Mutating a nanobody against a PHP domain-containing protein

The starting design is a nanobody (VHH) set against a PHP domain-containing protein from Bacillota, possibly a single domain of it. All structures and outcomes here come from computed predictions of the interface, and no affinity has been measured.

Target sequence: MTYMFTKGDVALSYLFEMHFHTPYTSHCGQVKPEEALPKYKEMGYAGVVVTDHYYRDWFRDYKDLSWDEKAERWLAGYKKALDAGRECGIVVILGMEIRFNDNINDHLVYGIDEEFVYRNKELYDLTYEEFAELCRSQGLFFAQAHPFRDICSARDPKYLNGVEIYNGNMRWNSHNDVAKEFAKVNGLVGISGSDFHEWEDLARGGTYLNKCPKDSKELARLLFEKEIAGYKET

Starting design: EVQLVESGGGLVQPGGSLRLSCTASGMVSLSDDMGWYRQAPGNQRELAATILGWVLEIYADSVKGRFTISRDKNTVYLQMNSLKPEDTAVYYCHLVRRRDYGPSRDYWGQGTQVTVSS

Here is the predicted structure of the unmutated complex.
């Protein structure tokens, strides 16, 4: 359990859900943040990062919308979650789970805000390497989600800052032990999250942070500085 | 499968109002889009108004300010005010079932006639 670059004391840390899908934006999501977030609060989470799916056909299926309208529609899940978090007293942070056109693998992005989404059109059209360079230039934390799920494969780690070392969605075998070894061997920062879609996913994963980030930029900084006290796994 | 049942059409004088409703049978997801298309005689079917998921209302320019779309669970409503003869059409309820990484599916109602005439 100590193969990751962790420091700090879990008892003095802040537990964050790092991989969460809303039904407003992720079509496979089943549970409204208005219902899920109070339960996360009850289970001791300080915050939740909304990482809704981002991919070409999600956007192309809105044939008659401008980019700004598509971005607004995509951000709806985060905005609903943000309102719900304010009501129950849990921090809600914007993130992204992006899949590129030529690949089945998913990637987690931290450090973005709403303006980033409006300004950066059709990010799925970038190559993995081009997107990684965009992330470097803007201080975004770039990780691969569930890289060893049966249909997935690990991408070239030199372009990654991190990797999901625990994916709590048990409907899939994510081979979490292999992901942990991959992170260790390649010096990648670990992420633990639930990949929340349904009630059975509730609070299965999470990342203990040494400080409580108030926005995605602070979250990204903490991850780059390895201000992680530990990981929740169930 | 989803079935869509419309109601509320009819004959009205210019300047009048009508309220259409459409209820979806079966499961309806929070990410499903529901709305209204219309087709006048001799024309192609065109969008009137839709709600994308539960969050974003889109109106055709020709109806902005006069029509209001709303949704309550699996029922979508179209409040049509200040009706004009050019609003005369068959109004079709439309639902788009979206899936991540799979094809979307369109569902259509049978249509309800709206006639705006003196």

Numbering is sequential along each chain, with no antibody scheme. In CDR1, L30 lies against target P23 and K32, and S31 hydrogen-bonds to target H27. CDR2 lays L52, V55, L56 and I58 across a largely helical patch that includes target L65, E72, R73 and A76. In CDR3, R98 rests on target H27 and Y62, while D100 and Y101 make hydrogen bonds among target H27, C28, H53 and Y55. Each design is built on and compared with the parent sequence, the best one so far.

L56H+R98Y+D100S is far less likely to bind, by the model, and is dropped. The nanobody can no longer be placed reliably. Binder D100 had hydrogen-bonded to target Y55 and the backbone of H27 and C28, which a short, neutral serine may struggle to match, but any of the three mutations could be responsible.

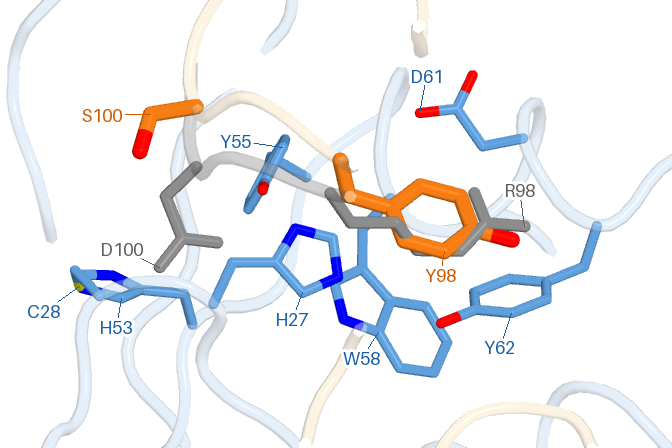
D100S and R98Y near target H27, C28, Y55 and Y62, with old side chains gray, new ones orange and target residues blue. In every panel, a dashed line is a polar contact in that particular model; the text follows the consensus of the predictions, so the two can differ.

L30V+L52Y+R97Q is more likely to bind, by the model, and becomes the parent sequence. V30 keeps target P23 and K32 and adds Y24. Y52 stays against target Y62 and L65 but leaves R73, and position 97 makes no lasting contact either way. Binder S31 gains hydrogen bonds to target P23 and R73, and binder D33 gains one to target Y62. The loops may be better seated, though no single mutation can be credited.

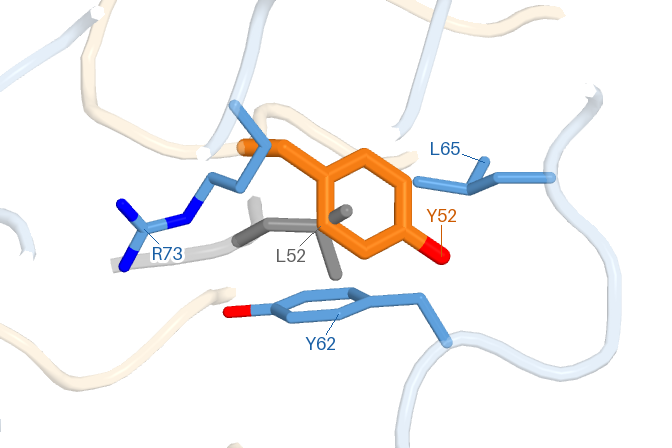
L52Y beside target Y62, L65 and R73.

With D33S in CDR1, the model finds binding far less likely. The aspartate had a hydrogen bond to target Y62 and a salt bridge to R73, and with serine no dependable complex emerges. Its charge and reach probably help seat this parent sequence, so D33 stays.

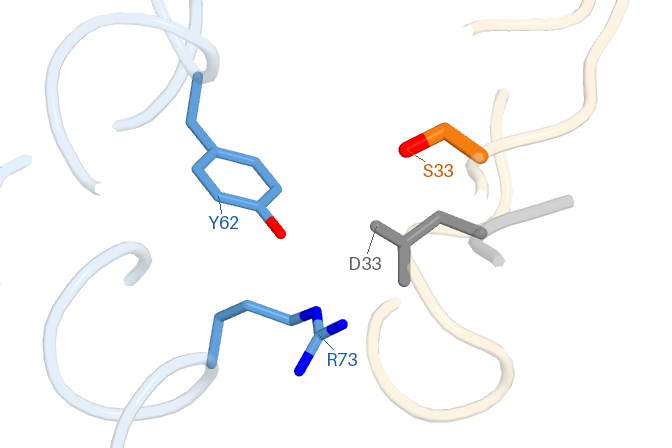
D33S beside target Y62 and R73.

S29R+W54G+D106E makes binding more likely in the model and is carried forward. In CDR1, R29 hydrogen-bonds to the backbone of target H27, where serine had no regular partner. In CDR2, G54 gives up the tryptophan's contacts with target Y24 and K80, while binder position 106 remains outside the interface. Binder D33 loses its bonds to target Y62 and R73, and binder S31 its bond to target P23, so the contacts do not readily explain the gain.

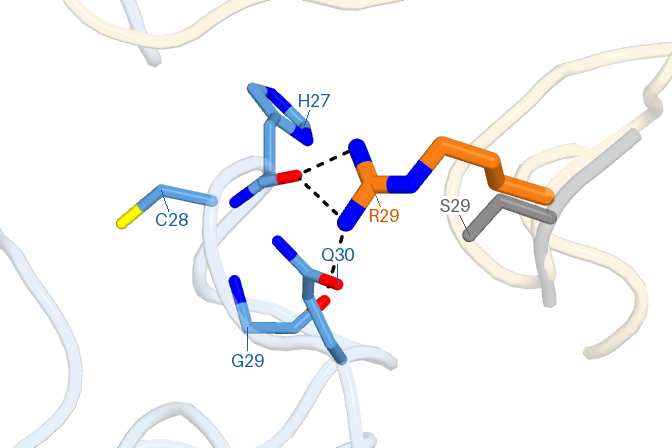
S29R beside target H27, C28, G29 and Q30.

R29Y is about as likely to bind as the parent sequence, by the model, and is not adopted. Tyrosine loses the hydrogen bond to target H27 and finds no replacement, suggesting that this bond contributes little.

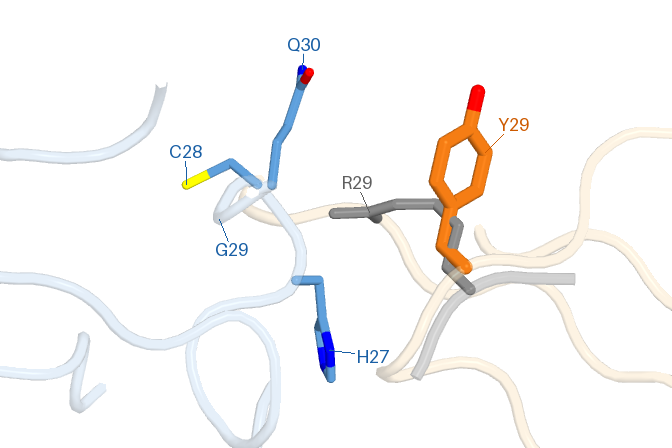
R29Y near the target stretch from H27 to Q30.

R98S leaves the design far less likely to bind, by the model. Arginine had spanned target H27 and Y62 and hydrogen-bonded to the D61 backbone. Serine still meets target H27 and bonds to D61 but loses Y62, and binder Y101 loses its backbone bond to target Y55. The long side chain may brace CDR3, and it is retained.

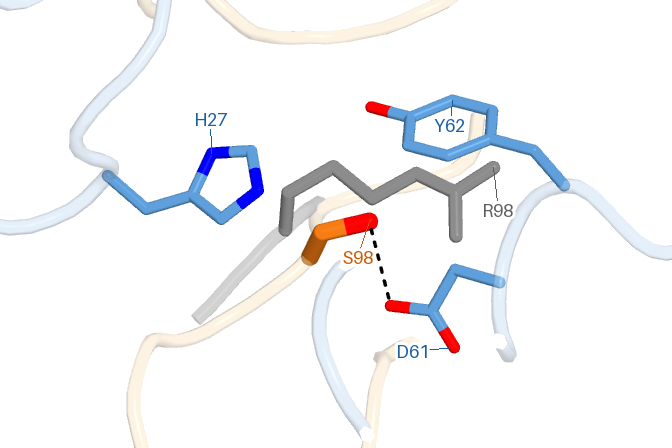
R98S among target H27, D61 and Y62.

For R29Y+S31E+R99M, predicted binding is less likely, and the parent sequence stands. E31 trades contacts with target H27 and R73 for one with P23, and neighbouring binder V30 comes away from target P23 and Y24. Y29 again lacks the bond to target H27, while binder position 99 stays marginal. Since R29Y alone is neutral, disturbance of CDR1 by the larger, charged glutamate is a plausible but unisolated cause.

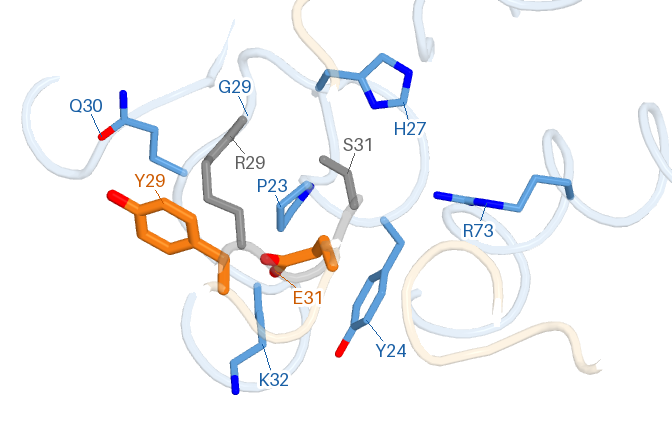
S31E and R29Y near target P23, Y24, H27 and R73.

The model rates R99S+D100I+S104E far less likely to bind, and it is discarded. I100 sits against target C28, H53 and Y55, but its hydrocarbon side chain cannot make the aspartate's hydrogen bonds. Binder Y101 loses its bonds to target H53 and Y55 while gaining one to target R99. E104 brings negative charge close to target D61, and S99 only grazes target Y55. Lost bonds and repulsion may both contribute.

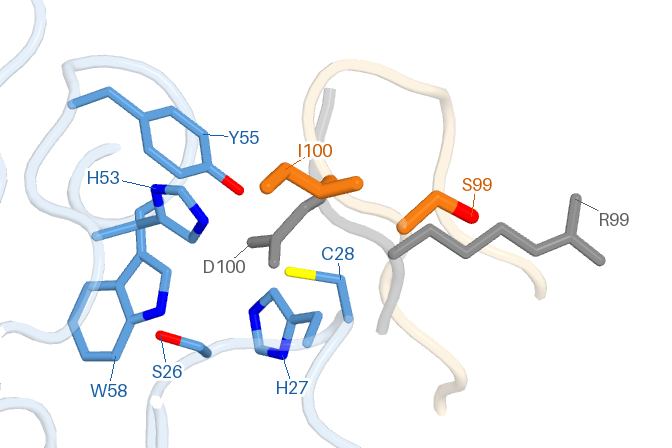
D100I and R99S near target H27, C28, H53 and Y55.

Y101F leaves the modelled likelihood of binding about unchanged, and tyrosine is kept. Phenylalanine loses the hydrogen bond to target H53, yet lies against target H53, Y55 and R99 and preserves the backbone bond to Y55. The ring appears to matter more than the hydroxyl.

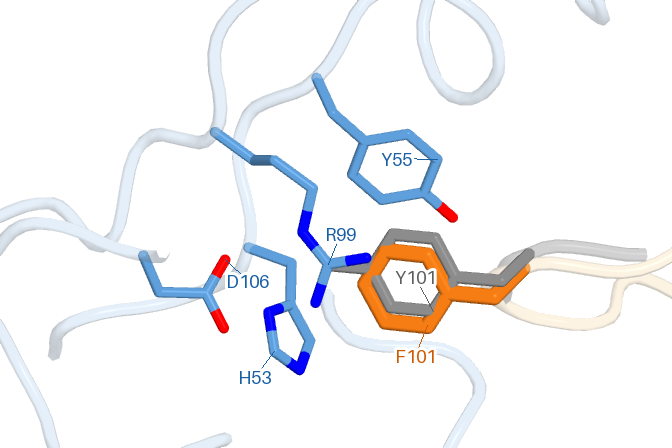
Y101F among target H53, Y55, R99 and D106.

V30P+G53D+I58T is less likely to bind, by the model, and is set aside. The nanobody shifts, and D53 forms a salt bridge with target R73 and a hydrogen bond to Y62. However, P30 loses the valine's hold on target P23, Y24 and K32, and T58 only brushes target L65, where isoleucine covered L65 and E69. The new polar bonds apparently do not make up for the lost nonpolar contact.

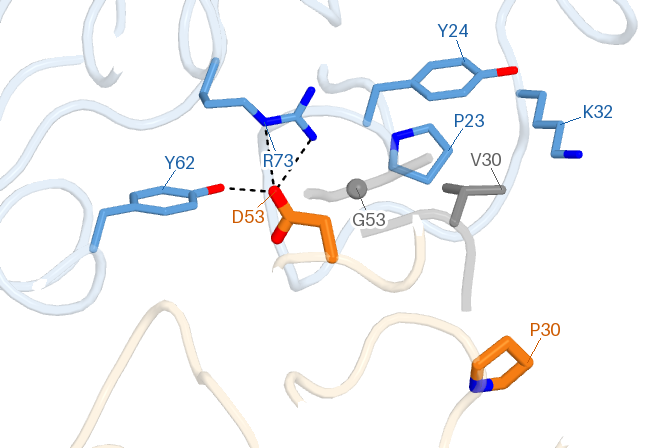
G53D and V30P near target P23, Y24, K32, Y62 and R73.

G53W makes binding far less likely in the model and is rejected. This CDR2 glycine sits just within reach of target Y24 and R73, and tryptophan yields no trustworthy placement. There may be too little room, or the loop may need glycine's flexibility.

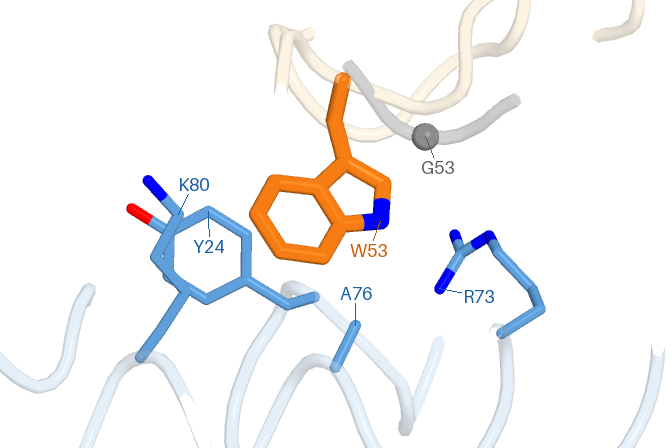
G53W near target Y24, R73, A76 and K80.

R29Y+L56W+Y101W is also far less likely to bind, by the model, and goes no further. The complex is too uncertain to read. L56 had rested on target E69 and E72, and Y101 on target Y55 and R99. With R29Y tolerated alone, the bulk of one or both tryptophans is the likelier problem.

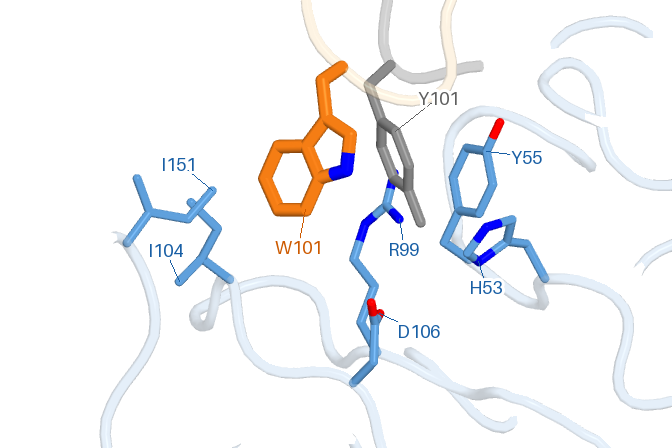
Y101W near target H53, Y55 and R99.

With R29Y+Y52H+R98P, predicted binding is far less likely, leaving the parent sequence in place. No reliable arrangement emerges. Binder Y52 and R98 both contacted target Y62, and proline could also distort CDR3, but these effects cannot be separated.

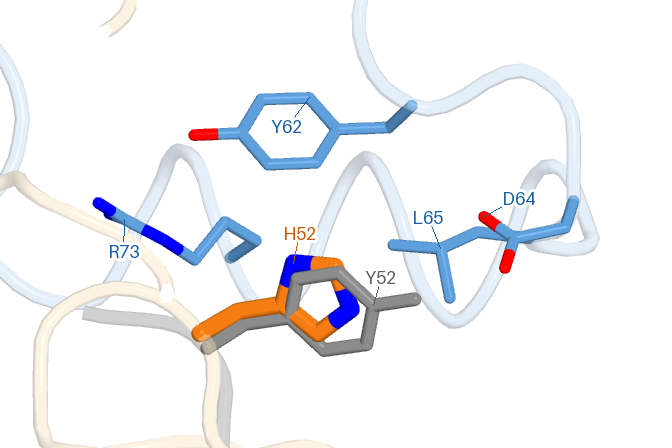
Y52H near target Y62, D64, L65 and R73.

G53Y comes out far less likely to bind, by the model, so glycine stays. Tyrosine settles against target Y24, binder Y52 reaches target R73, and binder R98 gains a salt bridge to target D61. These added contacts do not explain the decline, which may reflect strain in the loop.

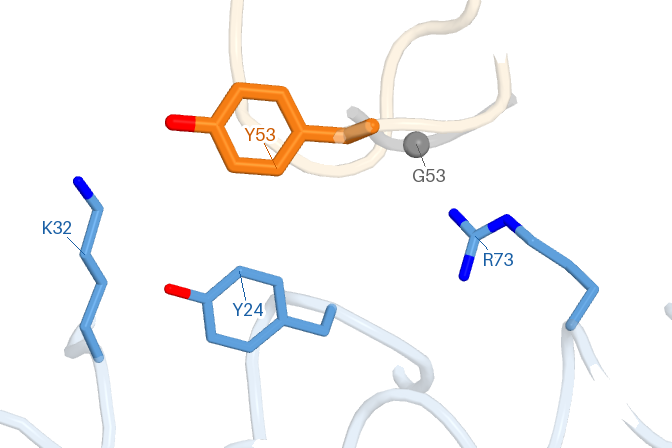
G53Y beside target Y24, K32 and R73.

The model finds R29S+V30L+Y52L far less likely to bind, and these reversions to starting residues are dropped. S29 loses the bond to target H27, L30 loses target Y24, and L52 touches target R73 again alongside Y62 and L65. Binder L56 also leaves target E69. Because the R29 bond seems dispensable, the result points tentatively to the value of V30, Y52 or both.

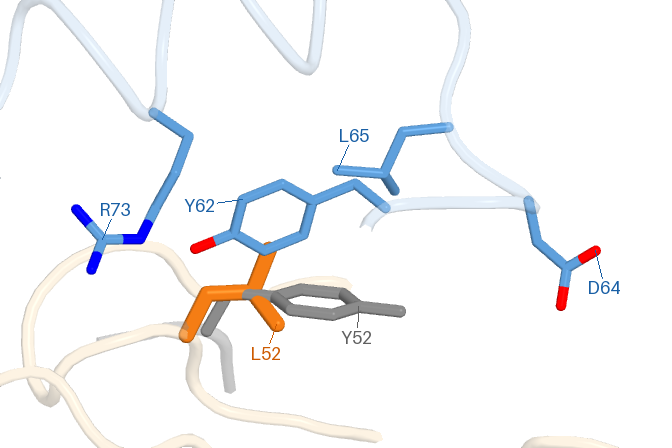
Y52L near target Y62, D64, L65 and R73.

G102S is more likely to bind, by the model, and becomes the parent sequence. Neither residue at this CDR3 position holds a contact with the target, though binder V55 regains target R73. Serine might steady the loop, but the contacts leave the cause open.

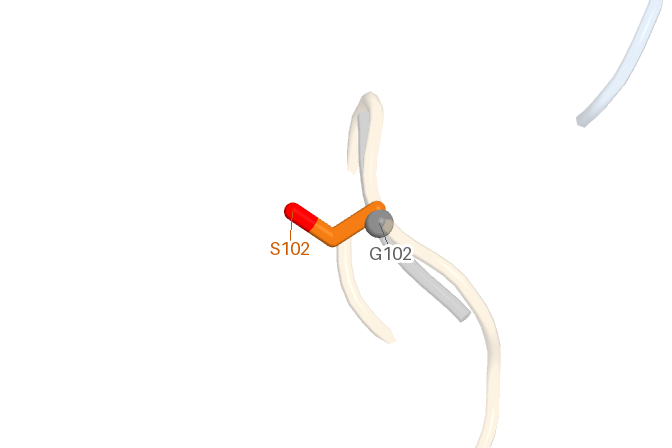
G102S, with no target residue close enough to be drawn.

G53R is far less likely to bind, by the model, and is not kept. The glycine's light touch on target Y24 and R73 gives way to a complex that cannot be placed with confidence. Repulsion from target R73 is possible, but crowding or loop strain would account for tryptophan and tyrosine as well.

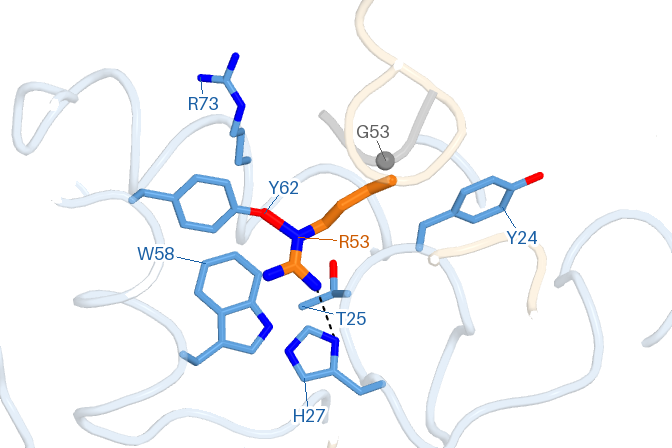
G53R near target Y24, H27, Y62 and R73.

The best design overall carries S29R+L30V+L52Y+W54G+R97Q+G102S+D106E. By the model, it is far more likely to bind than the starting design, and its interface is predicted with confidence.

Final design: EVQLVESGGGLVQPGGSLRLSCTASGMVRVSDDMGWYRQAPGNQRELAATIYGGVLEIYADSVKGRFTISRDKNTVYLQMNSLKPEDTAVYYCHLVQRRDYSPSREYWGQGTQVTVSS

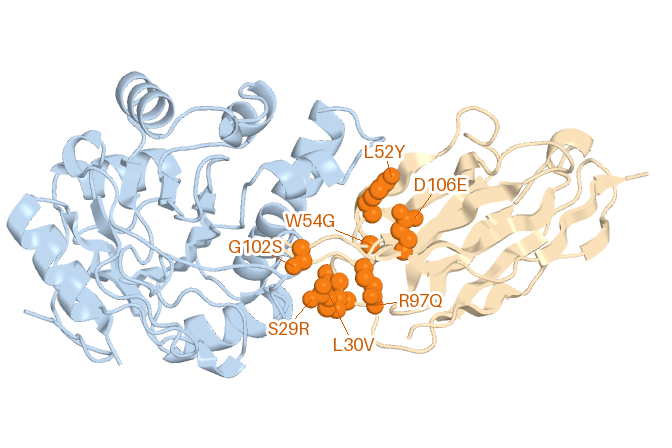
The whole final complex, with the target pale blue, the binder pale orange and side chains that differ from the start as orange spheres.

Against this target, the predictions favor a CDR3 with a long arginine at 98 across target H27 and Y62, an aspartate at 100 bonding to target Y55 and the H27 and C28 backbone, and tyrosine or phenylalanine at 101 against target Y55 and R99. Serine is preferred to glycine at 102. In the other loops they favor V30 by target P23 and Y24, a small polar S31 by target H27, Y52 on target Y62 and L65, and aliphatic residues at 55, 56 and 58 along the helical patch. These last preferences, like that for D100, rest on contacts and combined mutations. Binder position 29 accepts arginine or tyrosine. The predictions argue against bulky residues at binder position 53, against shortening binder D33 or R98 to serine and, less certainly, against placing an acid beside target D61.